Engineer: The target is coiled-coil-helix-coiled-coil-helix domain-containing protein 7, from Neoptera.

Target sequence: MPKVHLPADNPCALEHESSLKCLSRNHYDKDKCALFFANYTNCQKFWTSVRHERKRNGISPELPPAAERDKIKAEHIKTKPE

Starting nanobody: QVQLQESGGGLVQAGGSLRLSCTTSGFTSNPSVNSWFRQAPGEEREFVGAIISSTSVTDYADSVKGRFTISRDNAKNTFYLQMNSLKTEDTAVYYCAKFFFGLDLRSPQSIDYWGQGTQVTVSS

The predicted pose of the binder on its target:
Amino acid sequence: MPKVHLPADNPCALEHESSLKCLSRNHYDKDKCALFFANYTNCQKFWTSVRHERKRNGISPELPPAAERDKIKAEHIKTKPE
Amino acid sequence: QVQLQESGGGLVQAGGSLRLSCTTSGFTSNPSVNSWFRQAPGEEREFVGAIISSTSVTDYADSVKGRFTISRDNAKNTFYLQMNSLKTEDTAVYYCAKFFFGLDLRSPQSIDYWGQGTQVTVSS
């Protein structure tokens, strides 16, 4: 991917970097990196959903600051093995 | 409520085969990756394999590659682990799992939803 984001501006920067590293290590064979692409896409969809929710509720900034992101993800994702 | 339920565990002789099922319910439209983990006594949960539901692409731990196969039936909201050529070291509780995203894609700490687990015991 040609675009580079500052970490604070791209909530999925590390997931993106992981997918690019996978491509580099596998001679750009995309099929071998499909799990990393899905991971990056899922991250993007999650934070897009959070931004839309915050916009609807009048919360600024729409993208949460980096320091709050781990807590916000945890609050939206609860697992309960039963 | 979001639930995952494993079935199909049991006792099997080494060299044998077993098929596990994971039925999922209550999920929203959030994208996810479906995976299997296992835990032997006194050990941490370890990655077995994963399938990306939309593409049929799979990923497997080296210790099971060539012996285990993950597949899915989206009409039944079920994914499967076919285990062939079983060894005594495959004895473990097997968990189905889902995650949204993370930095360590094979780590149990990245998993968002766990099933209850099903015991697989491989006797010599």

Analyst: All structures and binding outcomes here are computed predictions, not measurements.

Engineer: Numbering each chain sequentially, the binder's Ile52 in CDR2 rests against target Ala34, Leu35 and Ala38. Does the binder attach better after Ile52Leu?

Analyst: No, it is predicted to attach about as before, so the starting design remains the current lead. Leucine keeps target Leu35 and Ala38 but loses Ala34. This nonpolar stretch of helix seems to accept either isomer.

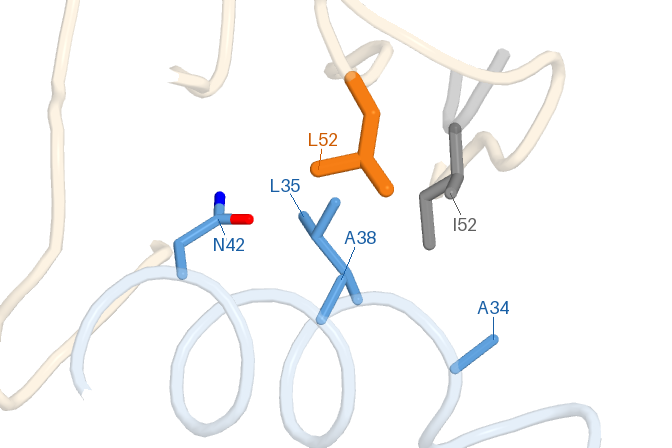
Ile52Leu, with the old side chain gray, the new one orange, and target Ala34, Leu35, Ala38 and Asn42 blue. Each close-up shows one of several predicted models, with close polar atoms joined by dashes; the text follows the consensus of the predictions, so the two can differ.

Engineer: Leu105 in CDR3 touches target Leu35, Phe36 and Asn39. Is complex formation favoured or disfavoured by Leu105Pro?

Analyst: Strongly favoured in the prediction, and this becomes the current lead. Proline touches the same residues, while binder Asp112 gains a salt bridge to target Lys73 and binder Thr28 reaches target Ile77. Proline restricts the backbone, which may hold CDR3 in a shape that suits the target.

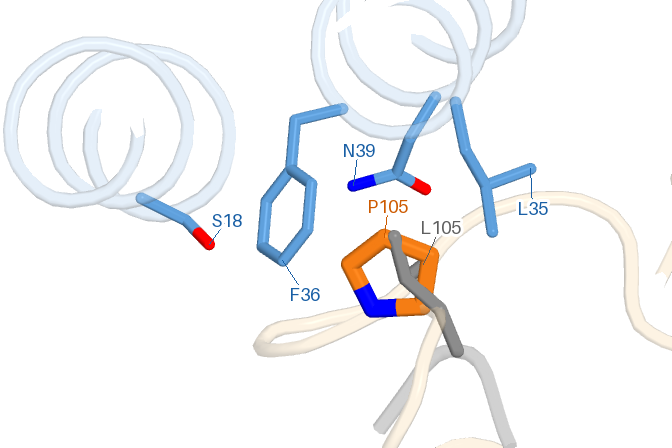
Leu105Pro beside target Ser18, Leu35, Phe36 and Asn39.

Engineer: In CDR2, Ala50 touches target Leu35, and Ile52 touches Leu35 and Ala38. Leu103 in CDR3 meets target Leu14, and its backbone hydrogen-bonds to Ser18. Which way does Ala50Ser + Ile52Leu + Leu103Gly shift affinity?

Analyst: Upward; predicted affinity rises, and all three mutations join the current lead. Gly103 makes backbone hydrogen bonds to target Glu15 and Ser18, Ser50 only grazes target Leu35, and Leu52 rests on target Ala38. Glycine may let the loop approach that helix's polar groups, but no mutation can be credited separately.

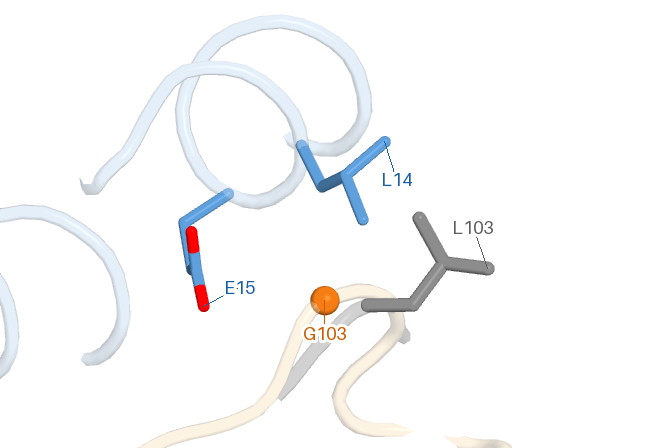
Leu103Gly beside target Leu14 and Glu15.

Engineer: The binder's Pro105 now sits against target Phe36 and Asn39. Does Pro105Ile improve attachment?

Analyst: No, modelled attachment is weaker, so proline stays. Isoleucine touches both residues and adds target Leu35, but binder Arg106 loses target Phe36. As with leucine, a larger hydrophobic side chain apparently cannot replace proline's hold on the loop.

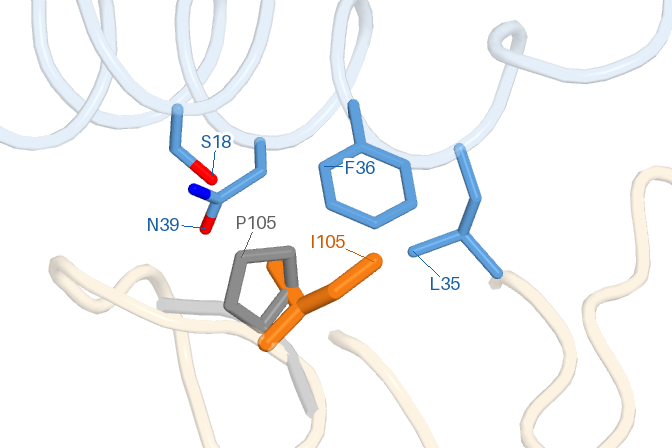
Pro105Ile beside target Ser18, Leu35, Phe36 and Asn39.

Engineer: Ile51 in CDR2 only brushes target Leu35. Does Ile51Met favour or disfavour the complex?

Analyst: Neither; predicted formation is essentially unaffected, and the current lead stands. Methionine makes equally faint contact, so this position probably contributes little to the interface.

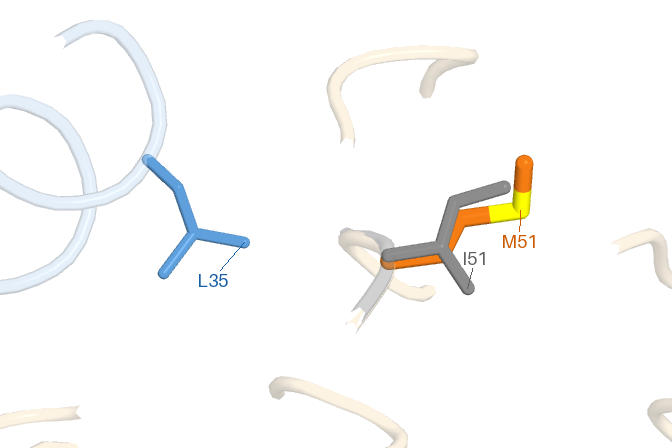
Ile51Met near target Leu35.

Engineer: In CDR3, Phe101 nestles among target Asn42, Cys43, Phe46, Trp47 and Lys73, with a backbone hydrogen bond to Lys73. Binder Asp112 forms a salt bridge with that lysine. Where does Phe101Met + Asp112Leu move affinity?

Analyst: Sharply downward in the prediction, so neither is kept. Met101 retains target Cys43, Phe46 and Lys73 but loses Asn42, Trp47 and the hydrogen bond. Leu112 touches target Ile77 and cannot form the salt bridge. Lost aromatic packing, lost charge pairing or both could be responsible.

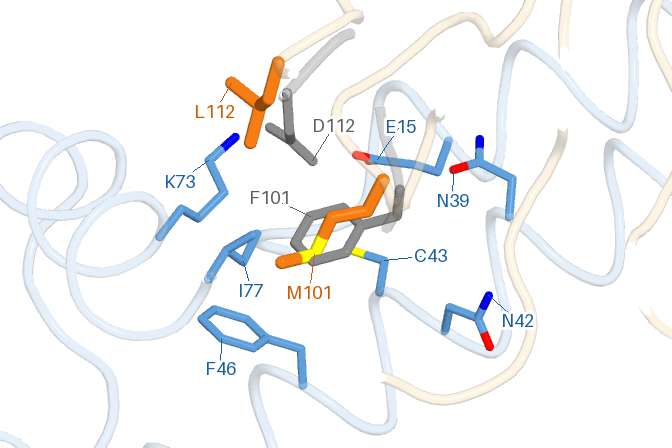
Phe101Met + Asp112Leu among target Asn42, Cys43, Phe46, Lys73 and Ile77.

Engineer: Pro31 in CDR1 scarcely reaches target Asn42, and binder Leu52 leans on target Ala38. Does the binder attach better with Pro31Gly + Leu52Ser?

Analyst: No, it is expected to attach less well, and the pair is dropped. Gly31 gains a backbone hydrogen bond to target Asn42, while Ser52 only skims target Leu35 and Ala38. Serine may cover that nonpolar patch poorly, or glycine may loosen CDR1.

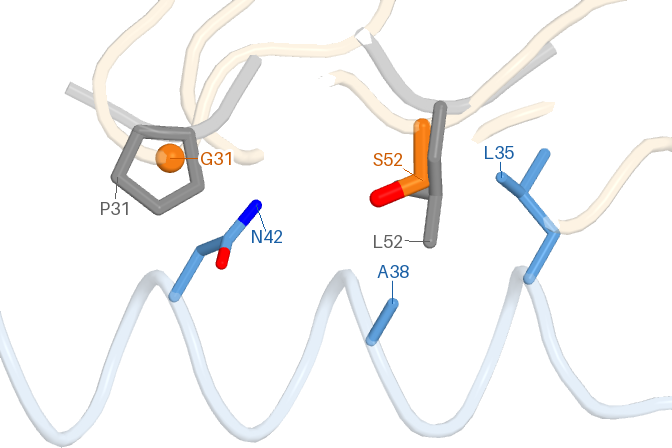
Pro31Gly + Leu52Ser near target Leu35, Ala38 and Asn42.

Engineer: Phe27 in CDR1 has no consistent contact, binder Ser50 grazes target Leu35, and binder Pro105 meets target Phe36 and Asn39. Is the complex favoured by Phe27Tyr + Ser50Lys + Pro105Val?

Analyst: It is predicted to be heavily disfavoured, so the current lead stays. No reliable bound arrangement emerges, which leaves no new contacts to interpret. Removing proline is a plausible cost, given the earlier designs, but the long, charged Lys50 or the added tyrosine could also contribute.

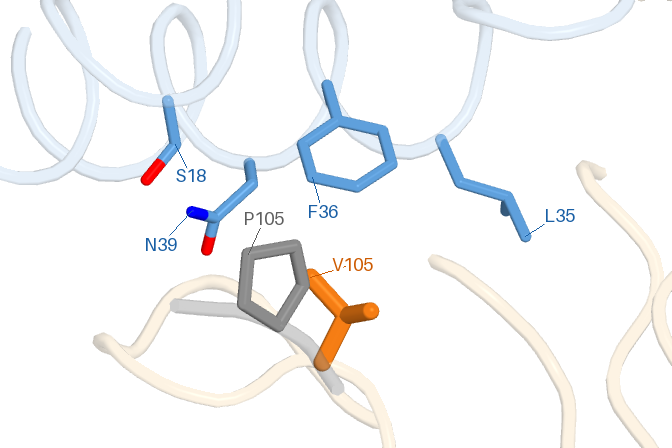
Pro105Val with target Ser18, Leu35, Phe36 and Asn39.

Engineer: Back at binder Pro31, with its faint contact to target Asn42, which direction does Pro31Tyr take affinity?

Analyst: Neither direction; computed affinity is about unchanged, and proline stays. Tyr31 lies against target Asn42 and hydrogen-bonds to it through the backbone. Those added contacts bring no evident benefit.

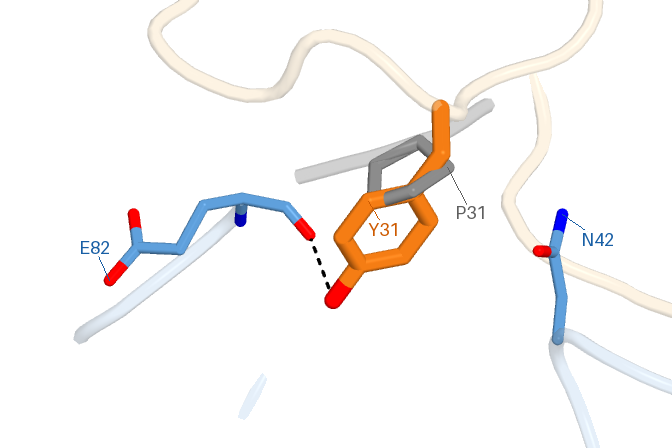
Pro31Tyr with target Asn42 and Glu82.

Engineer: Binder Phe101 fills the site lined by target Asn42, Cys43, Phe46, Trp47 and Lys73. Is attachment better with Phe101Met alone?

Analyst: No, predicted attachment is far weaker, so phenylalanine stays. Methionine keeps the backbone bond to target Lys73 this time but again misses Asn42 and Trp47, and binder Gly102 loses its bond to target Asn39. This mutation is enough for a large loss even with Asp112 intact. The site probably needs a broad, rigid ring that a flexible chain cannot imitate.

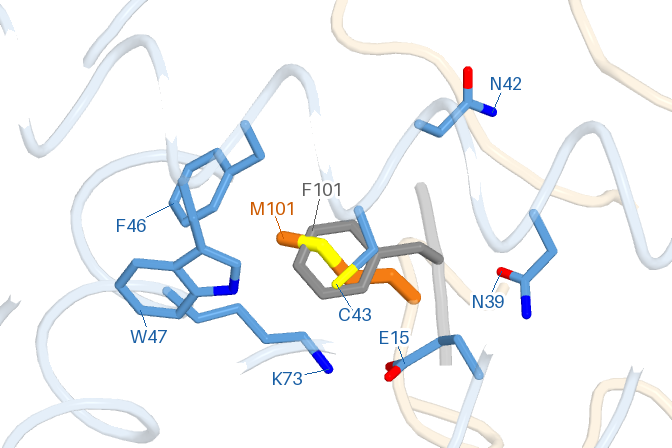
Phe101Met among target Asn42, Cys43, Phe46, Trp47 and Lys73.

Engineer: In CDR2, Thr58 brushes target Leu35 and Asp59 rests against it. Does Thr58Ile + Asp59Tyr favour complex formation?

Analyst: It disfavours it in the model, and neither is kept. Tyr59 touches target Lys32 and Leu35, while Ile58 has no lasting contact. Binder Val33 and Val57 both lose target Leu35, and Val57 also loses Ala34. The bulky tyrosine may displace its neighbours from the helix, though its effect is not isolated.

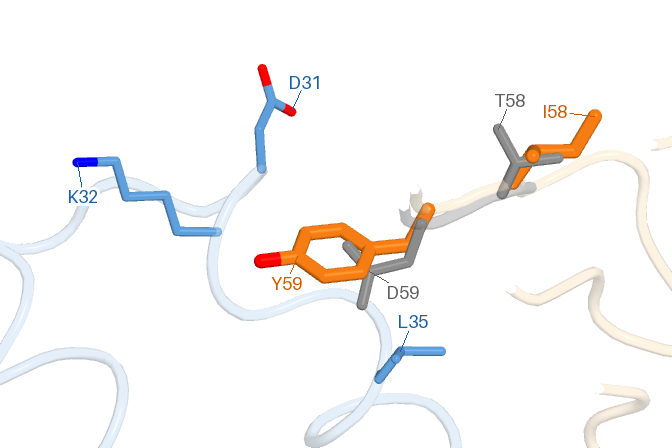
Thr58Ile + Asp59Tyr near target Asp31, Lys32 and Leu35, with the old binder laid onto the new pose.

Engineer: The backbone of Gly102 in CDR3 hydrogen-bonds to target Asn39. How does Gly102Tyr shift affinity?

Analyst: Downward; predicted affinity drops steeply, so glycine stays. Tyr102 trades that bond for one to target Glu15 and leans on Lys73. Its neighbours Phe101 and Gly103 lose their backbone bonds to target Lys73 and Ser18, respectively. A large side chain here seems to pull the loop out of position.

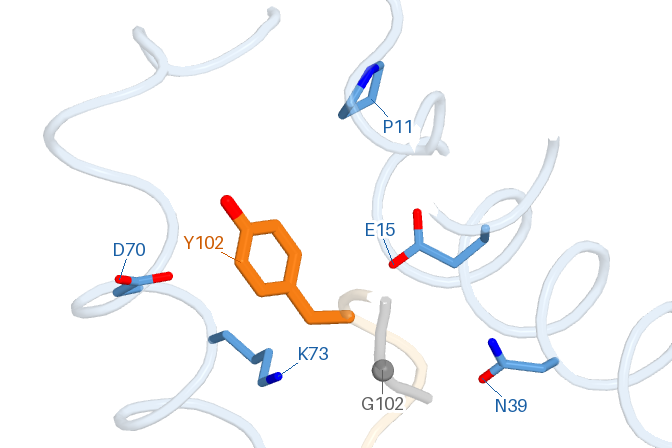
Gly102Tyr among target Pro11, Glu15, Asn39, Asp70 and Lys73.

Engineer: Binder Pro31 grazes target Asn42, binder Leu52 contacts target Ala38, and Phe99 in CDR3 hardly meets target Asn39. Does Pro31Tyr + Leu52Ser + Phe99Gln attach better?

Analyst: No, modelled attachment weakens, and the current lead holds. Tyr31 spreads over target Asn42, Lys45 and Phe46, Ser52 hydrogen-bonds to Asn42, and Gln99 stays marginal. However, binder Phe101 loses target Trp47 and its bond to Lys73, and binder Gly103 loses its bond to target Ser18. Pro31Tyr alone is neutral, which points toward the other mutations or the combination.

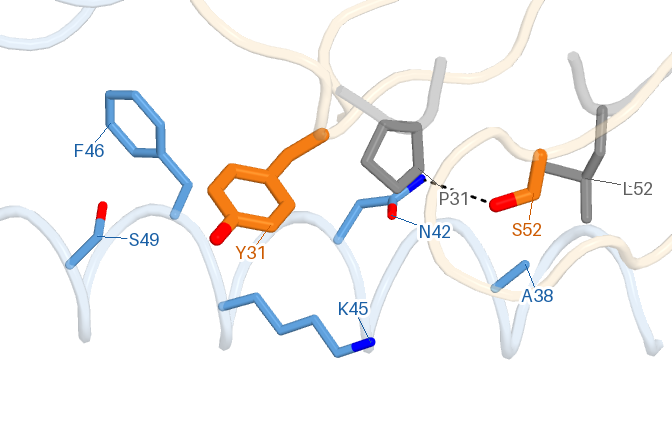
Pro31Tyr + Leu52Ser beside target Ala38, Asn42, Lys45 and Phe46.

Engineer: Thr28 in CDR1 touches target Pro81 in the current lead. Is complex formation favoured or disfavoured by Thr28Tyr?

Analyst: Neither, by prediction, so threonine stays. Tyr28 only skims target Ile77, and binder Phe27 takes over the Pro81 contact. Binder Asp112 also loses its salt bridge, which suggests that this pairing is not always essential.

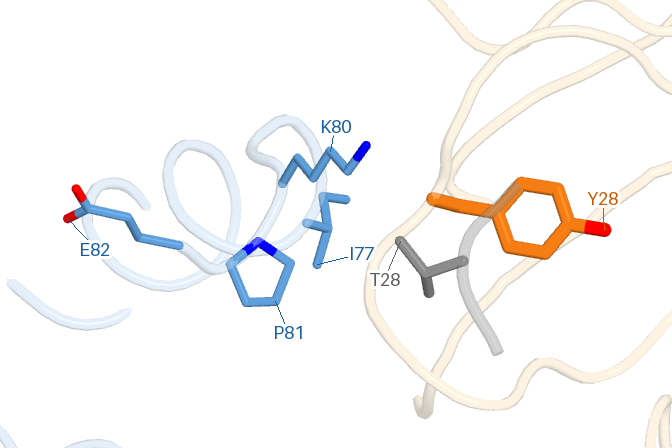
Thr28Tyr near target Ile77, Lys80, Pro81 and Glu82.

Engineer: Binder Phe99 just reaches target Asn39, and binder Asp112 pairs with target Lys73. Which way does affinity go with Phe99Leu + Asp112Asn?

Analyst: Far downward in the prediction, and both are discarded. Leu99 remains marginal, uncharged Asn112 only brushes target Lys73 and Ile77, and binder Phe101 loses target Trp47. Since the previous design tolerates a missing salt bridge, disturbed packing around Phe101 may be part of the cost. The two mutations cannot be separated here.

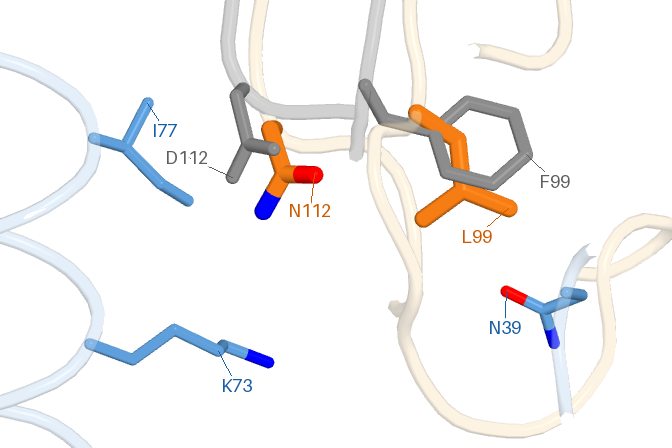
Phe99Leu + Asp112Asn near target Asn39, Lys73 and Ile77.

Engineer: With binder Thr28 on target Pro81 and binder Asp59 on target Leu35, does Thr28Ala + Asp59Ile improve attachment?

Analyst: No, expected attachment is about as before, so the current lead is unchanged. Ala28 touches target Ile77 and forms a backbone-to-backbone hydrogen bond with it, while Ile59 covers target Ala34 and Leu35. Binder Val57 loses those same two residues, and binder Gly103 loses its bond to target Ser18, so gains and losses may cancel.

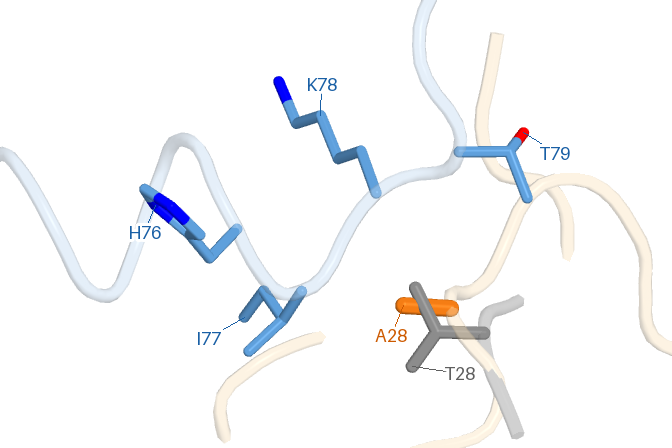
Thr28Ala beside target His76, Ile77, Lys78 and Thr79, with the old binder laid onto the new pose.

Engineer: In CDR3, Asp104 lightly touches target Ser18 and Phe36, and Gln109 has no regular partner on the target. Does Asp104Met + Gln109Ser favour or disfavour the complex?

Analyst: The prediction favours it, and this design becomes the current lead. Met104 only grazes target Ser18 and Ser109 makes no stable contact, so their own contacts do not explain the gain. Elsewhere, binder Val2, Thr28 and Leu52 pick up target Lys78, Thr79 and Leu35, respectively, perhaps because the whole binder settles a little differently.

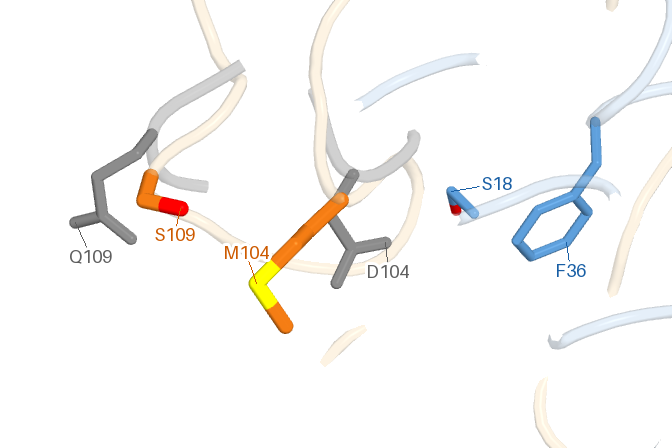
Asp104Met + Gln109Ser with target Ser18 and Phe36.

Engineer: Binder Pro105 still lies against target Phe36 and Asn39. In which direction does Pro105Glu shift affinity?

Analyst: Downward; computed affinity falls greatly, so proline stays. Glu105 leaves both partners and makes only glancing contact with target Ser18, Lys21 and Arg25. Binder Arg106 loses target Phe36, and binder Gly103 loses its bond to target Ser18. Glutamate probably both frees the backbone and suits the aromatic surface poorly.

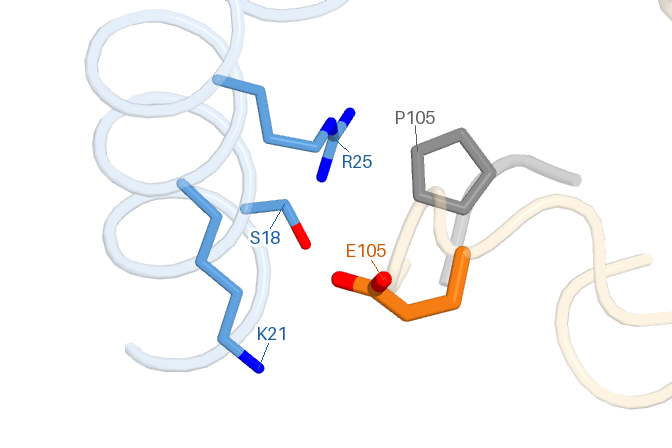
Pro105Glu near target Ser18, Lys21 and Arg25, with the old binder laid onto the new pose.

Engineer: Which design ranks best overall?

Analyst: The one carrying Ala50Ser + Ile52Leu + Leu103Gly + Asp104Met + Leu105Pro + Gln109Ser. It is predicted to bind far better than the starting design, with a confidently modelled interface.

Final sequence: QVQLQESGGGLVQAGGSLRLSCTTSGFTSNPSVNSWFRQAPGEEREFVGSILSSTSVTDYADSVKGRFTISRDNAKNTFYLQMNSLKTEDTAVYYCAKFFFGGMPRSPSSIDYWGQGTQVTVSS

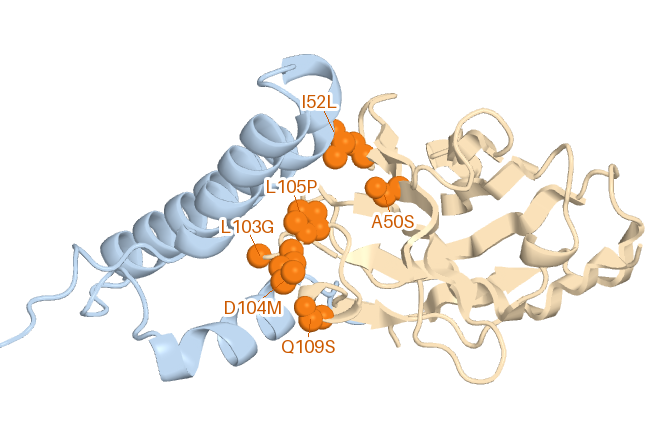
The whole final complex, with the target pale blue, the binder pale orange and the side chains that differ from the start as orange spheres.

Engineer: What does this target want from a binder?

Analyst: The predictions chiefly favour a closely fitted CDR3. They prefer the aromatic Phe101 against target Cys43, Phe46, Trp47 and Lys73, the tiny Gly102 with its backbone bonded to target Asn39, and the rigid Pro105 against target Phe36 and Asn39. Binder Gly103 bonded to target Ser18 and the acidic Asp112 beside target Lys73 also fit, though neither is tested alone.

In CDR2, they favour leucine or isoleucine at position 52, which joins binder Val33 and Val57 over target Ala34, Leu35 and Ala38. Binder positions 28, 31 and 51 each tolerate a substitution without benefit.

They argue against methionine at binder position 101, bulk at 102 and replacing Pro105, and more tentatively against serine at 52 or removing the charge at 112. Extra contacts tend not to help predicted binding when they cost CDR3 its backbone hydrogen bonds or separate Phe101 from target Trp47.